# Nanobody design against a Paenibacillus carrier domain-containing protein

Target, a carrier domain-containing protein from Paenibacillus: MNTQINAQAITDSVTRIVNQHLQSSTEIKQTDSLKERGMDSIVCMRIIVELENEFNIEIEDEDLLIENYENINTITELMSRLVAKI

Starting nanobody: QVQLVESGGGLVQAGGSLRLSCAASESISSIYGMGWFRQAPGPEREFVATIFISDGFTYYRNSVKGRFTISRDNAKNTVYLQMNNMKPEDTAVYYCAADKSPDIVLGDDYDYWGQGTQVTVSS

Structure prediction before any mutation:
Amino acid sequence: MNTQINAQAITDSVTRIVNQHLQSSTEIKQTDSLKERGMDSIVCMRIIVELENEFNIEIEDEDLLIENYENINTITELMSRLVAKI
Amino acid sequence: QVQLVESGGGLVQAGGSLRLSCAASESISSIYGMGWFRQAPGPEREFVATIFISDGFTYYRNSVKGRFTISRDNAKNTVYLQMNNMKPEDTAVYYCAADKSPDIVLGDDYDYWGQGTQVTVSS
């Protein structure tokens, strides 16, 4: 399978999942700090579970680092890397 | 200031069950999240499960999903880890940890730790 079939599709999926869980009244931009947009640990872990389901991956302890979940771009980069390992 | 005391460790045969307890020295309603970690000889300490006290949300490392259950009893100031269908690779010292802050807690960045309890799964 081409693991980079559509990098935009990965970005779109991450964006959708983040917006579903943050309940923001304004669009969350790809570089916006999710912590400043209302992400706490509970929301972050819910997003992580949804990402695992969406991309059919398992996120391991080494990837449970807060810098990987700072914004949509960093989550997208992580998802791209993990999907490429499949 | 929060003291955590683990108990319930021991020897179990593969396929067996154990329940770990973590008693806190103060009300767990003042604690944001509690979790279990484990450390086997050689590998780094690894995350096992977390429970967020306010709403009871739980998260598990994938290798224990469906086998382990984290739970709480606020009246007893205690968090439990029920471990079923245990495997030799579950052998480790299990640590309870707690965080009183609503800051994002990923990995092992917790404020308070217990001393650990040994769990050994024989094949």
């Amino acid at each position: 399978m081409n693991t980079q079939i559509n990098a935009q599709a990965i970005t779109d999926s991450v964006t959708r999942i983040v917006n579903q869980h943050l309940q923001s009244s304004t669009e969350i931009k790809q570089t916006d700090s999710l912590k400043e947009r209302g992400m706490d640990s509970i929301v972050c872990m819910r997003i992580i579970v949804e990402l695992e389901n969406e991309f059919n991956i398992e996120i391991e302890d080494e990837d449970l680092l807060i810098e990987n979940y700072e914004n949509i771009n960093t989550i997208t980069e992580l998802m791209s890397r993990l999907v490429a390992k499949i | 200031q929060v003291q955590l005391v683990e108990s319930g460790g021991g020897l179990v045969q593969a396929g067996g069950s154990l329940r770990l307890s973590c008693a806190a020295s103060e009300s767990i309603s003042s604690i944001y999240g509690m979790g279990w970690f484990r450390q086997a000889p050689g590998p780094e300490r690894e995350f096992v499960a977390t429970i967020f006290i306010s709403d009871g949300f739980t998260y598990y490392r994938n290798s224990v999903k469906g086998r382990f259950t984290i739970s709480r009893d606020n009246a007893k100031n205690t968090v439990y880890l029920q471990m079923n269908n245990m495997k030799p690779e579950d052998t480790a010292v299990y640590y309870c940890a707690a965080d009183k802050s609503p800051d994002i807690v990923l990995g092992d960045d917790y404020d308070y730790w217990g001393q650990g309890t040994q769990v050994t799964v024989s094949s």

All structures and binding effects described here come from computation rather than experiment.

## Candidate 1

Problem: In the starting design, our first reference, CDR1 residue Y32 only grazes target D40, S41 and I42. What does Y32W do?

Solution: The change is predicted to be neutral and is not kept. W32 rests against target D40 and I42, and binder D55 reaches I42, but this added contact brings no evident advantage.

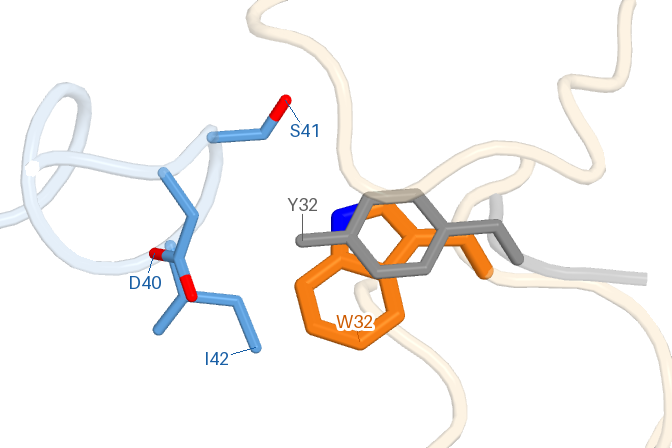
Y32W beside target D40, S41 and I42, with the old side chain gray, the new one orange and target residues blue. Throughout, dashed lines are the polar contacts of just the one model drawn; some don't hold up in repeat predictions, and the text doesn't count them.

## Candidate 2

Problem: CDR2 residue Y59 lies against target M45, I48 and V49, while the backbone of CDR3 residue V105 hydrogen-bonds to target S41. How does Y59I/V105A fare?

Solution: The pair is predicted to be deleterious. No reliable pose emerges, so lost hydrophobic packing from the smaller side chains is only a possible explanation.

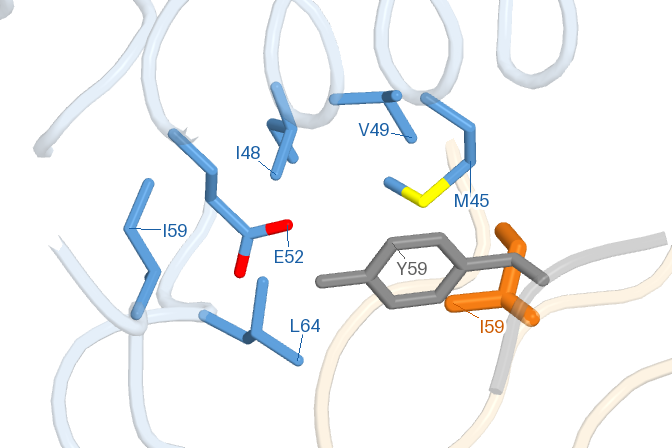
Y59I near target M45, I48 and V49.

## Candidate 3

Problem: Binder V105 bonds to target S41 through its backbone, and D111, also in CDR3, has no stable contact. What follows from V105L/D111E?

Solution: This candidate is predicted to be beneficial and becomes the reference. L105 meets target S41 and a largely hydrophobic patch of C44, M45, L64, I66 and Y69, originally covered by binder L106. Binder P102 gains a backbone bond with target S41, while binder K65 loses its salt bridge to target E52. E111 makes no lasting contact, so leucine's longer reach is the likelier cause.

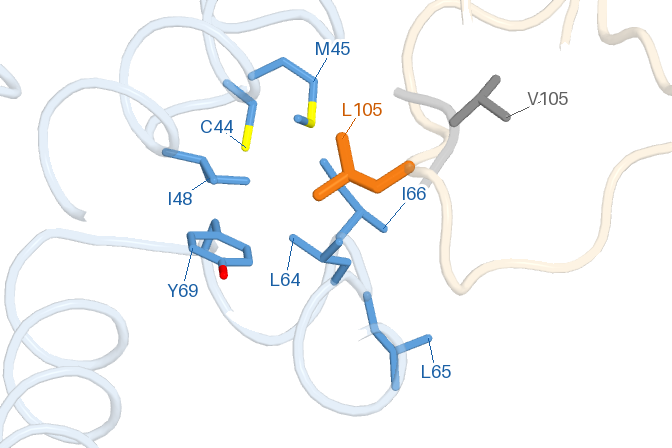
V105L among target C44, M45, L64, I66 and Y69.

## Candidate 4

Problem: Binder Y32 now lies along target D40, S41 and I42, hydrogen-bonding to D40 and the I42 backbone. CDR3 residue D103 forms a salt bridge with target K35 and a backbone bond to S41. What about Y32A/D103N?

Solution: The effect is predicted to be strongly deleterious, and the binder cannot be placed with confidence. Removing the aromatic ring may cost important packing, but the two changes cannot be separated.

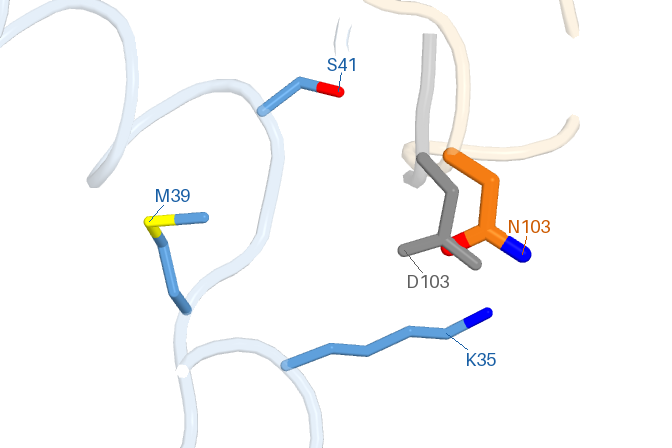
D103N, overlaid on the reference pose, near target K35, M39 and S41.

## Candidate 5

Problem: Binder Y32 holds those same contacts, and CDR3 residue D108 touches target L65 and hydrogen-bonds to the I66 backbone. What does Y32W/D108E do?

Solution: Together they are predicted to be beneficial, giving a new reference. W32 covers target D40 and I42 and hydrogen-bonds to S41, while E108 preserves the aspartate's contacts. Tryptophan, neutral earlier, may fit better now that CDR3 sits differently, though glutamate could also contribute.

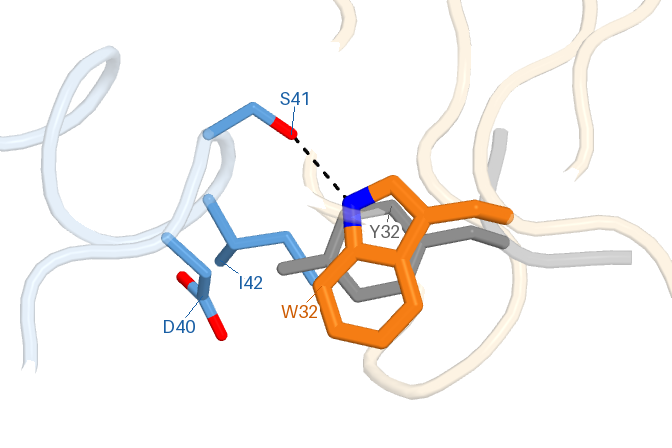
Y32W beside target D40, S41 and I42.

## Candidate 6

Problem: In CDR3, the P102 backbone bonds to target S41, and L105 fills the hydrophobic patch. How does P102H/L105F compare?

Solution: It is predicted to be strongly deleterious. H102 retains the backbone bonds and F105 reaches target I48, but framework residues F47 and N62 lose their hydrogen bonds to target D61 and E58, respectively. The added bulk may shift the whole binder.

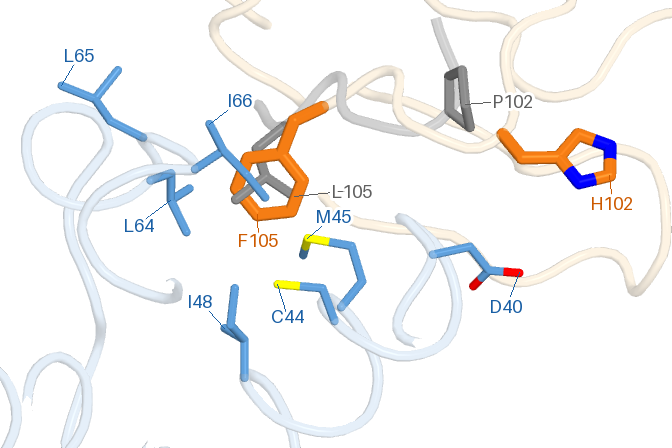
P102H/L105F with target D40, C44, M45, I48 and I66.

## Candidate 7

Problem: CDR3 residue I104 hydrogen-bonds to target S41 through its backbone. What happens with I104N?

Solution: Asparagine is predicted to be deleterious. It scarcely meets S41, and binder E108 lets go of target L65 and I66. Isoleucine may help hold the loop in shape.

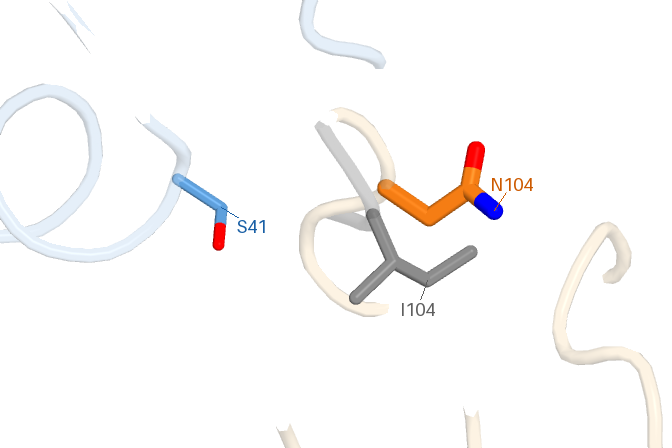
I104N beside target S41.

## Candidate 8

Problem: CDR3 residue G107 shares a backbone-to-backbone hydrogen bond with target L64. What is the effect of G107D?

Solution: This change is predicted to be strongly deleterious. D107 touches target L65, but the backbone bond disappears, binder E108 disengages and binder L105 loses target Y69. The loop probably needs glycine's small size or flexibility to approach so closely.

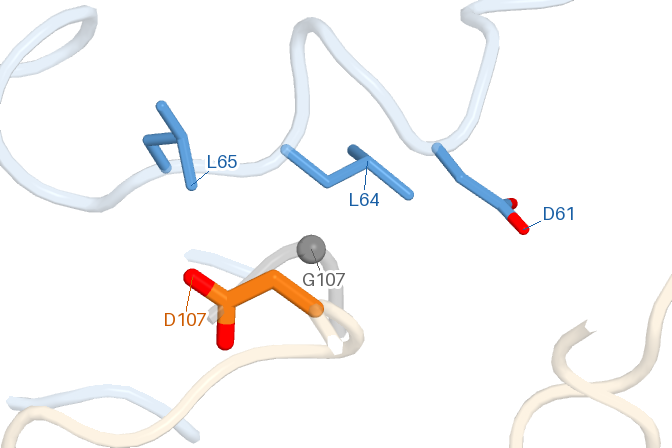
G107D near target D61, L64 and L65.

## Candidate 9

Problem: Binder L105 occupies the hydrophobic patch, and E108 holds target L65 and I66. What does L105F/E108Y bring?

Solution: The combination is predicted to be strongly deleterious. F105 gains target I48 but loses S41 and L64, Y108 finds no stable partner, and the backbone bond of binder G107 breaks. Either ring could be displacing the loop.

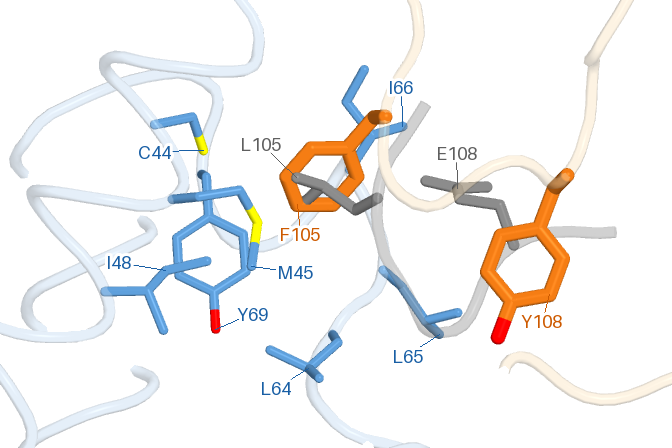
L105F/E108Y with target I48, L64, L65 and I66.

## Candidate 10

Problem: With binder L105 in the patch and E108 against target L65 and I66, how does L105V/E108G fare?

Solution: These smaller residues are also predicted to be strongly deleterious. V105 keeps only target I66, and G108 has no steady contact. An underfilled patch is a likely cause, perhaps compounded by binder E46 approaching the similarly charged target D61.

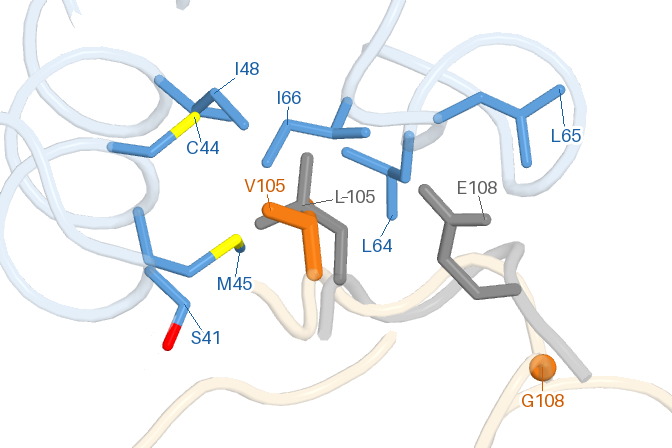
L105V/E108G with target C44, M45, L65 and I66.

## Candidate 11

Problem: Binder W32 covers target D40 and I42 and bonds to S41. What does the reversal W32Y do?

Solution: Restoring tyrosine is predicted to be deleterious, although it regains hydrogen bonds to target D40 and the I42 backbone. Tryptophan therefore contributes in this setting. The contacts do not show why, but its broader ring may pack better.

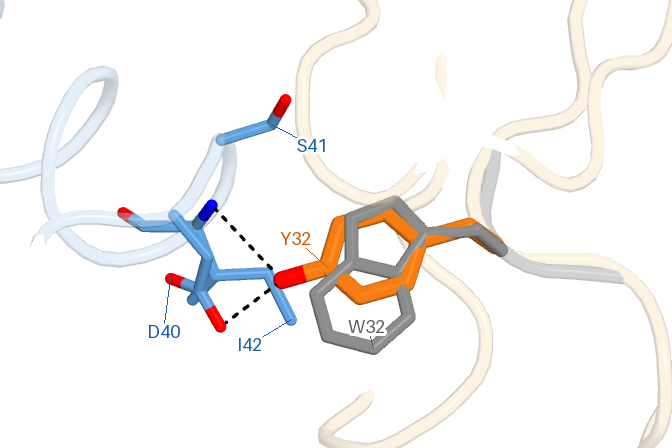
W32Y beside target D40, S41 and I42.

## Candidate 12

Problem: CDR2 residue D55 touches target I42 and forms a salt bridge with R46, while the backbone of binder I104 bonds to target S41. What about D55G/I104L?

Solution: The result is predicted to be strongly deleterious. Both new residues merely brush those partners. Losing the salt bridge may matter, as may losing isoleucine's branching next to the backbone.

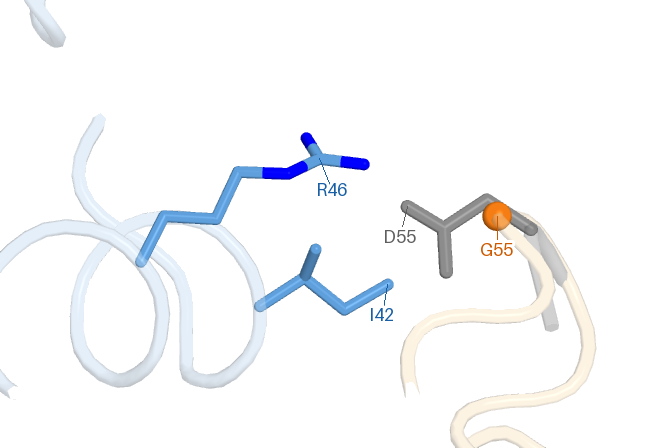
D55G near target I42 and R46.

## Candidate 13

Problem: Binder I104 contributes its backbone bond to target S41. How does I104E compare?

Solution: Glutamate is predicted to be strongly deleterious. It hardly reaches S41, and binder G107 and E108 lose their hold on target L64, L65 and I66. This again suggests that isoleucine organizes the loop.

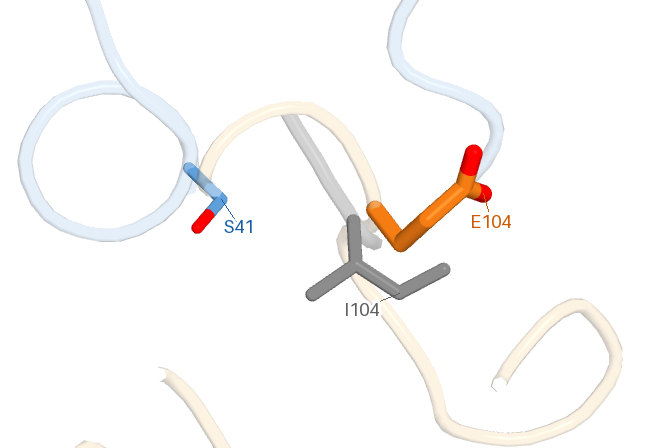
I104E beside target S41.

## Candidate 14

Problem: CDR3 residue L106 rests on target M45 and L64. What follows from L106R?

Solution: The change is predicted to be deleterious. R106 keeps target L64 but trades M45 for D61, and binder R61 loses its salt bridge to that aspartate. The two arginines may compete for one partner, at the cost of hydrophobic contact.

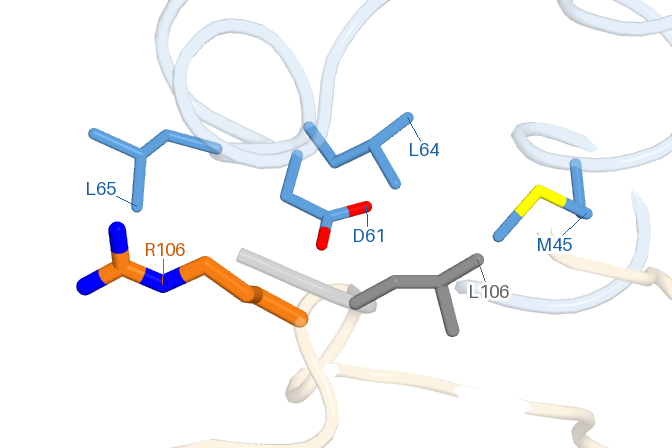
L106R near target M45, D61 and L64.

## Candidate 15

Problem: Binder L105 contacts target S41, C44, M45, L64, L65, I66 and Y69. What does L105V do alone?

Solution: Valine is predicted to be strongly deleterious. It touches only target S41, and binder E108 loses its contacts too. This supports leucine as the source of the gain in candidate 3, probably because valine is too short to anchor the loop.

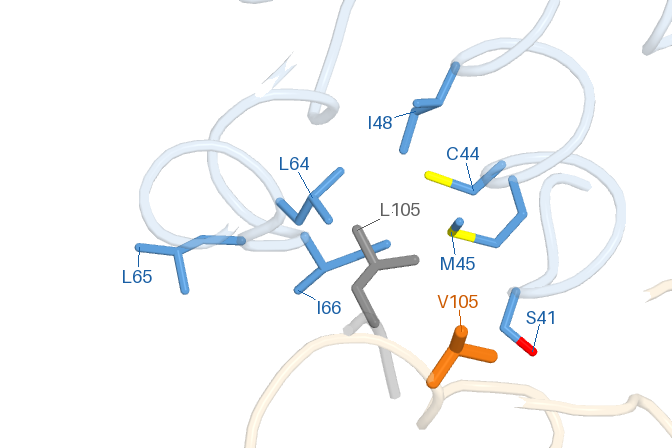
L105V with target S41, C44, M45, L64 and I66.

## Candidate 16

Problem: Binder D103 lies against target K35 and forms a salt bridge with it. What is the effect of D103Y?

Solution: Tyrosine is predicted to be beneficial, and this candidate becomes the reference. Y103 gives up the salt bridge but contacts both target K35 and D40. Broader packing, and removing a negative charge near D40, may outweigh the loss.

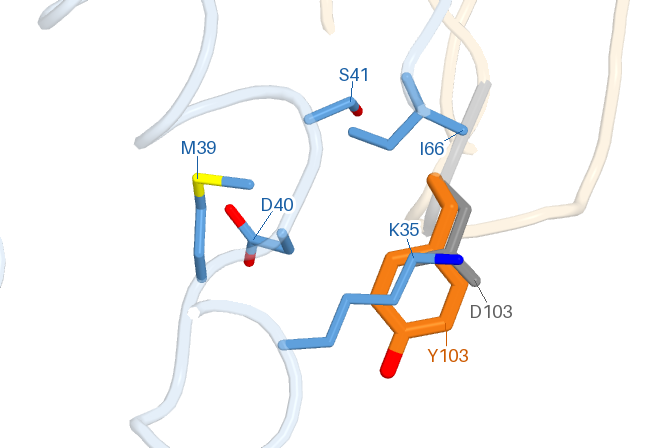
D103Y near target K35, M39 and D40.

## Candidate 17

Problem: Binder L105 fills the hydrophobic patch, and L106 rests on target M45 and L64. How does L105W/L106V fare?

Solution: The pair is predicted to be strongly deleterious. V106 keeps both contacts, while W105 reaches target I48 and bonds to the L64 backbone. However, binder F47 and G107 lose their backbone bonds, suggesting that the large ring pushes other parts of the interface apart.

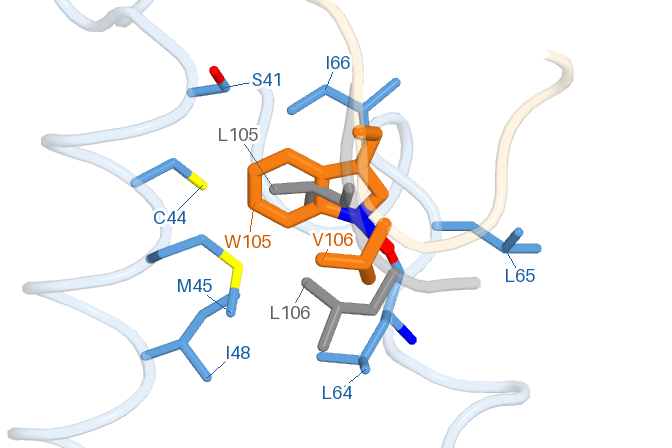
L105W/L106V with target M45, I48, L64 and I66.

## What this target wants

The best design is candidate 16, carrying Y32W/D103Y/V105L/D108E/D111E: QVQLVESGGGLVQAGGSLRLSCAASESISSIWGMGWFRQAPGPEREFVATIFISDGFTYYRNSVKGRFTISRDNAKNTVYLQMNNMKPEDTAVYYCAADKSPYILLGEDYEYWGQGTQVTVSS

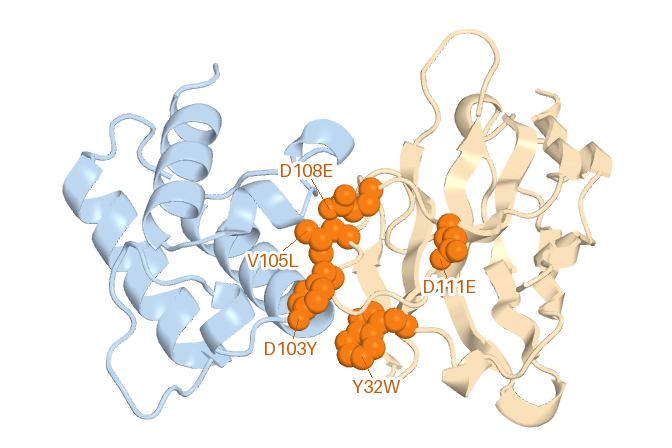
The final complex, with the target pale blue, the binder pale orange and the changed side chains as orange spheres.

Relative to the start, these changes together are predicted to be strongly beneficial, with moderate confidence in the modelled interface.

The predictions favor a CDR3 anchored by leucine at 105 in the target's hydrophobic patch. Around it they favor isoleucine at 104, a hydrophobic residue at 106, glycine at 107 and probably an acidic residue at 108 that bonds to the target I66 backbone. Aromatic W32 and Y103 suit the surface around target D40.

The favored design also retains CDR2 aromatics F52, F57 and Y59 over target M45, and salt bridges from binder D55 and R61 to target R46 and D61, although none is tested alone. The predictions disfavor valine at 105, asparagine or glutamate at 104, arginine at 106 and aspartate at 107. Aromatic rings at 105, tried only alongside other changes, also look best avoided, since their extra reach comes with lost backbone hydrogen bonds.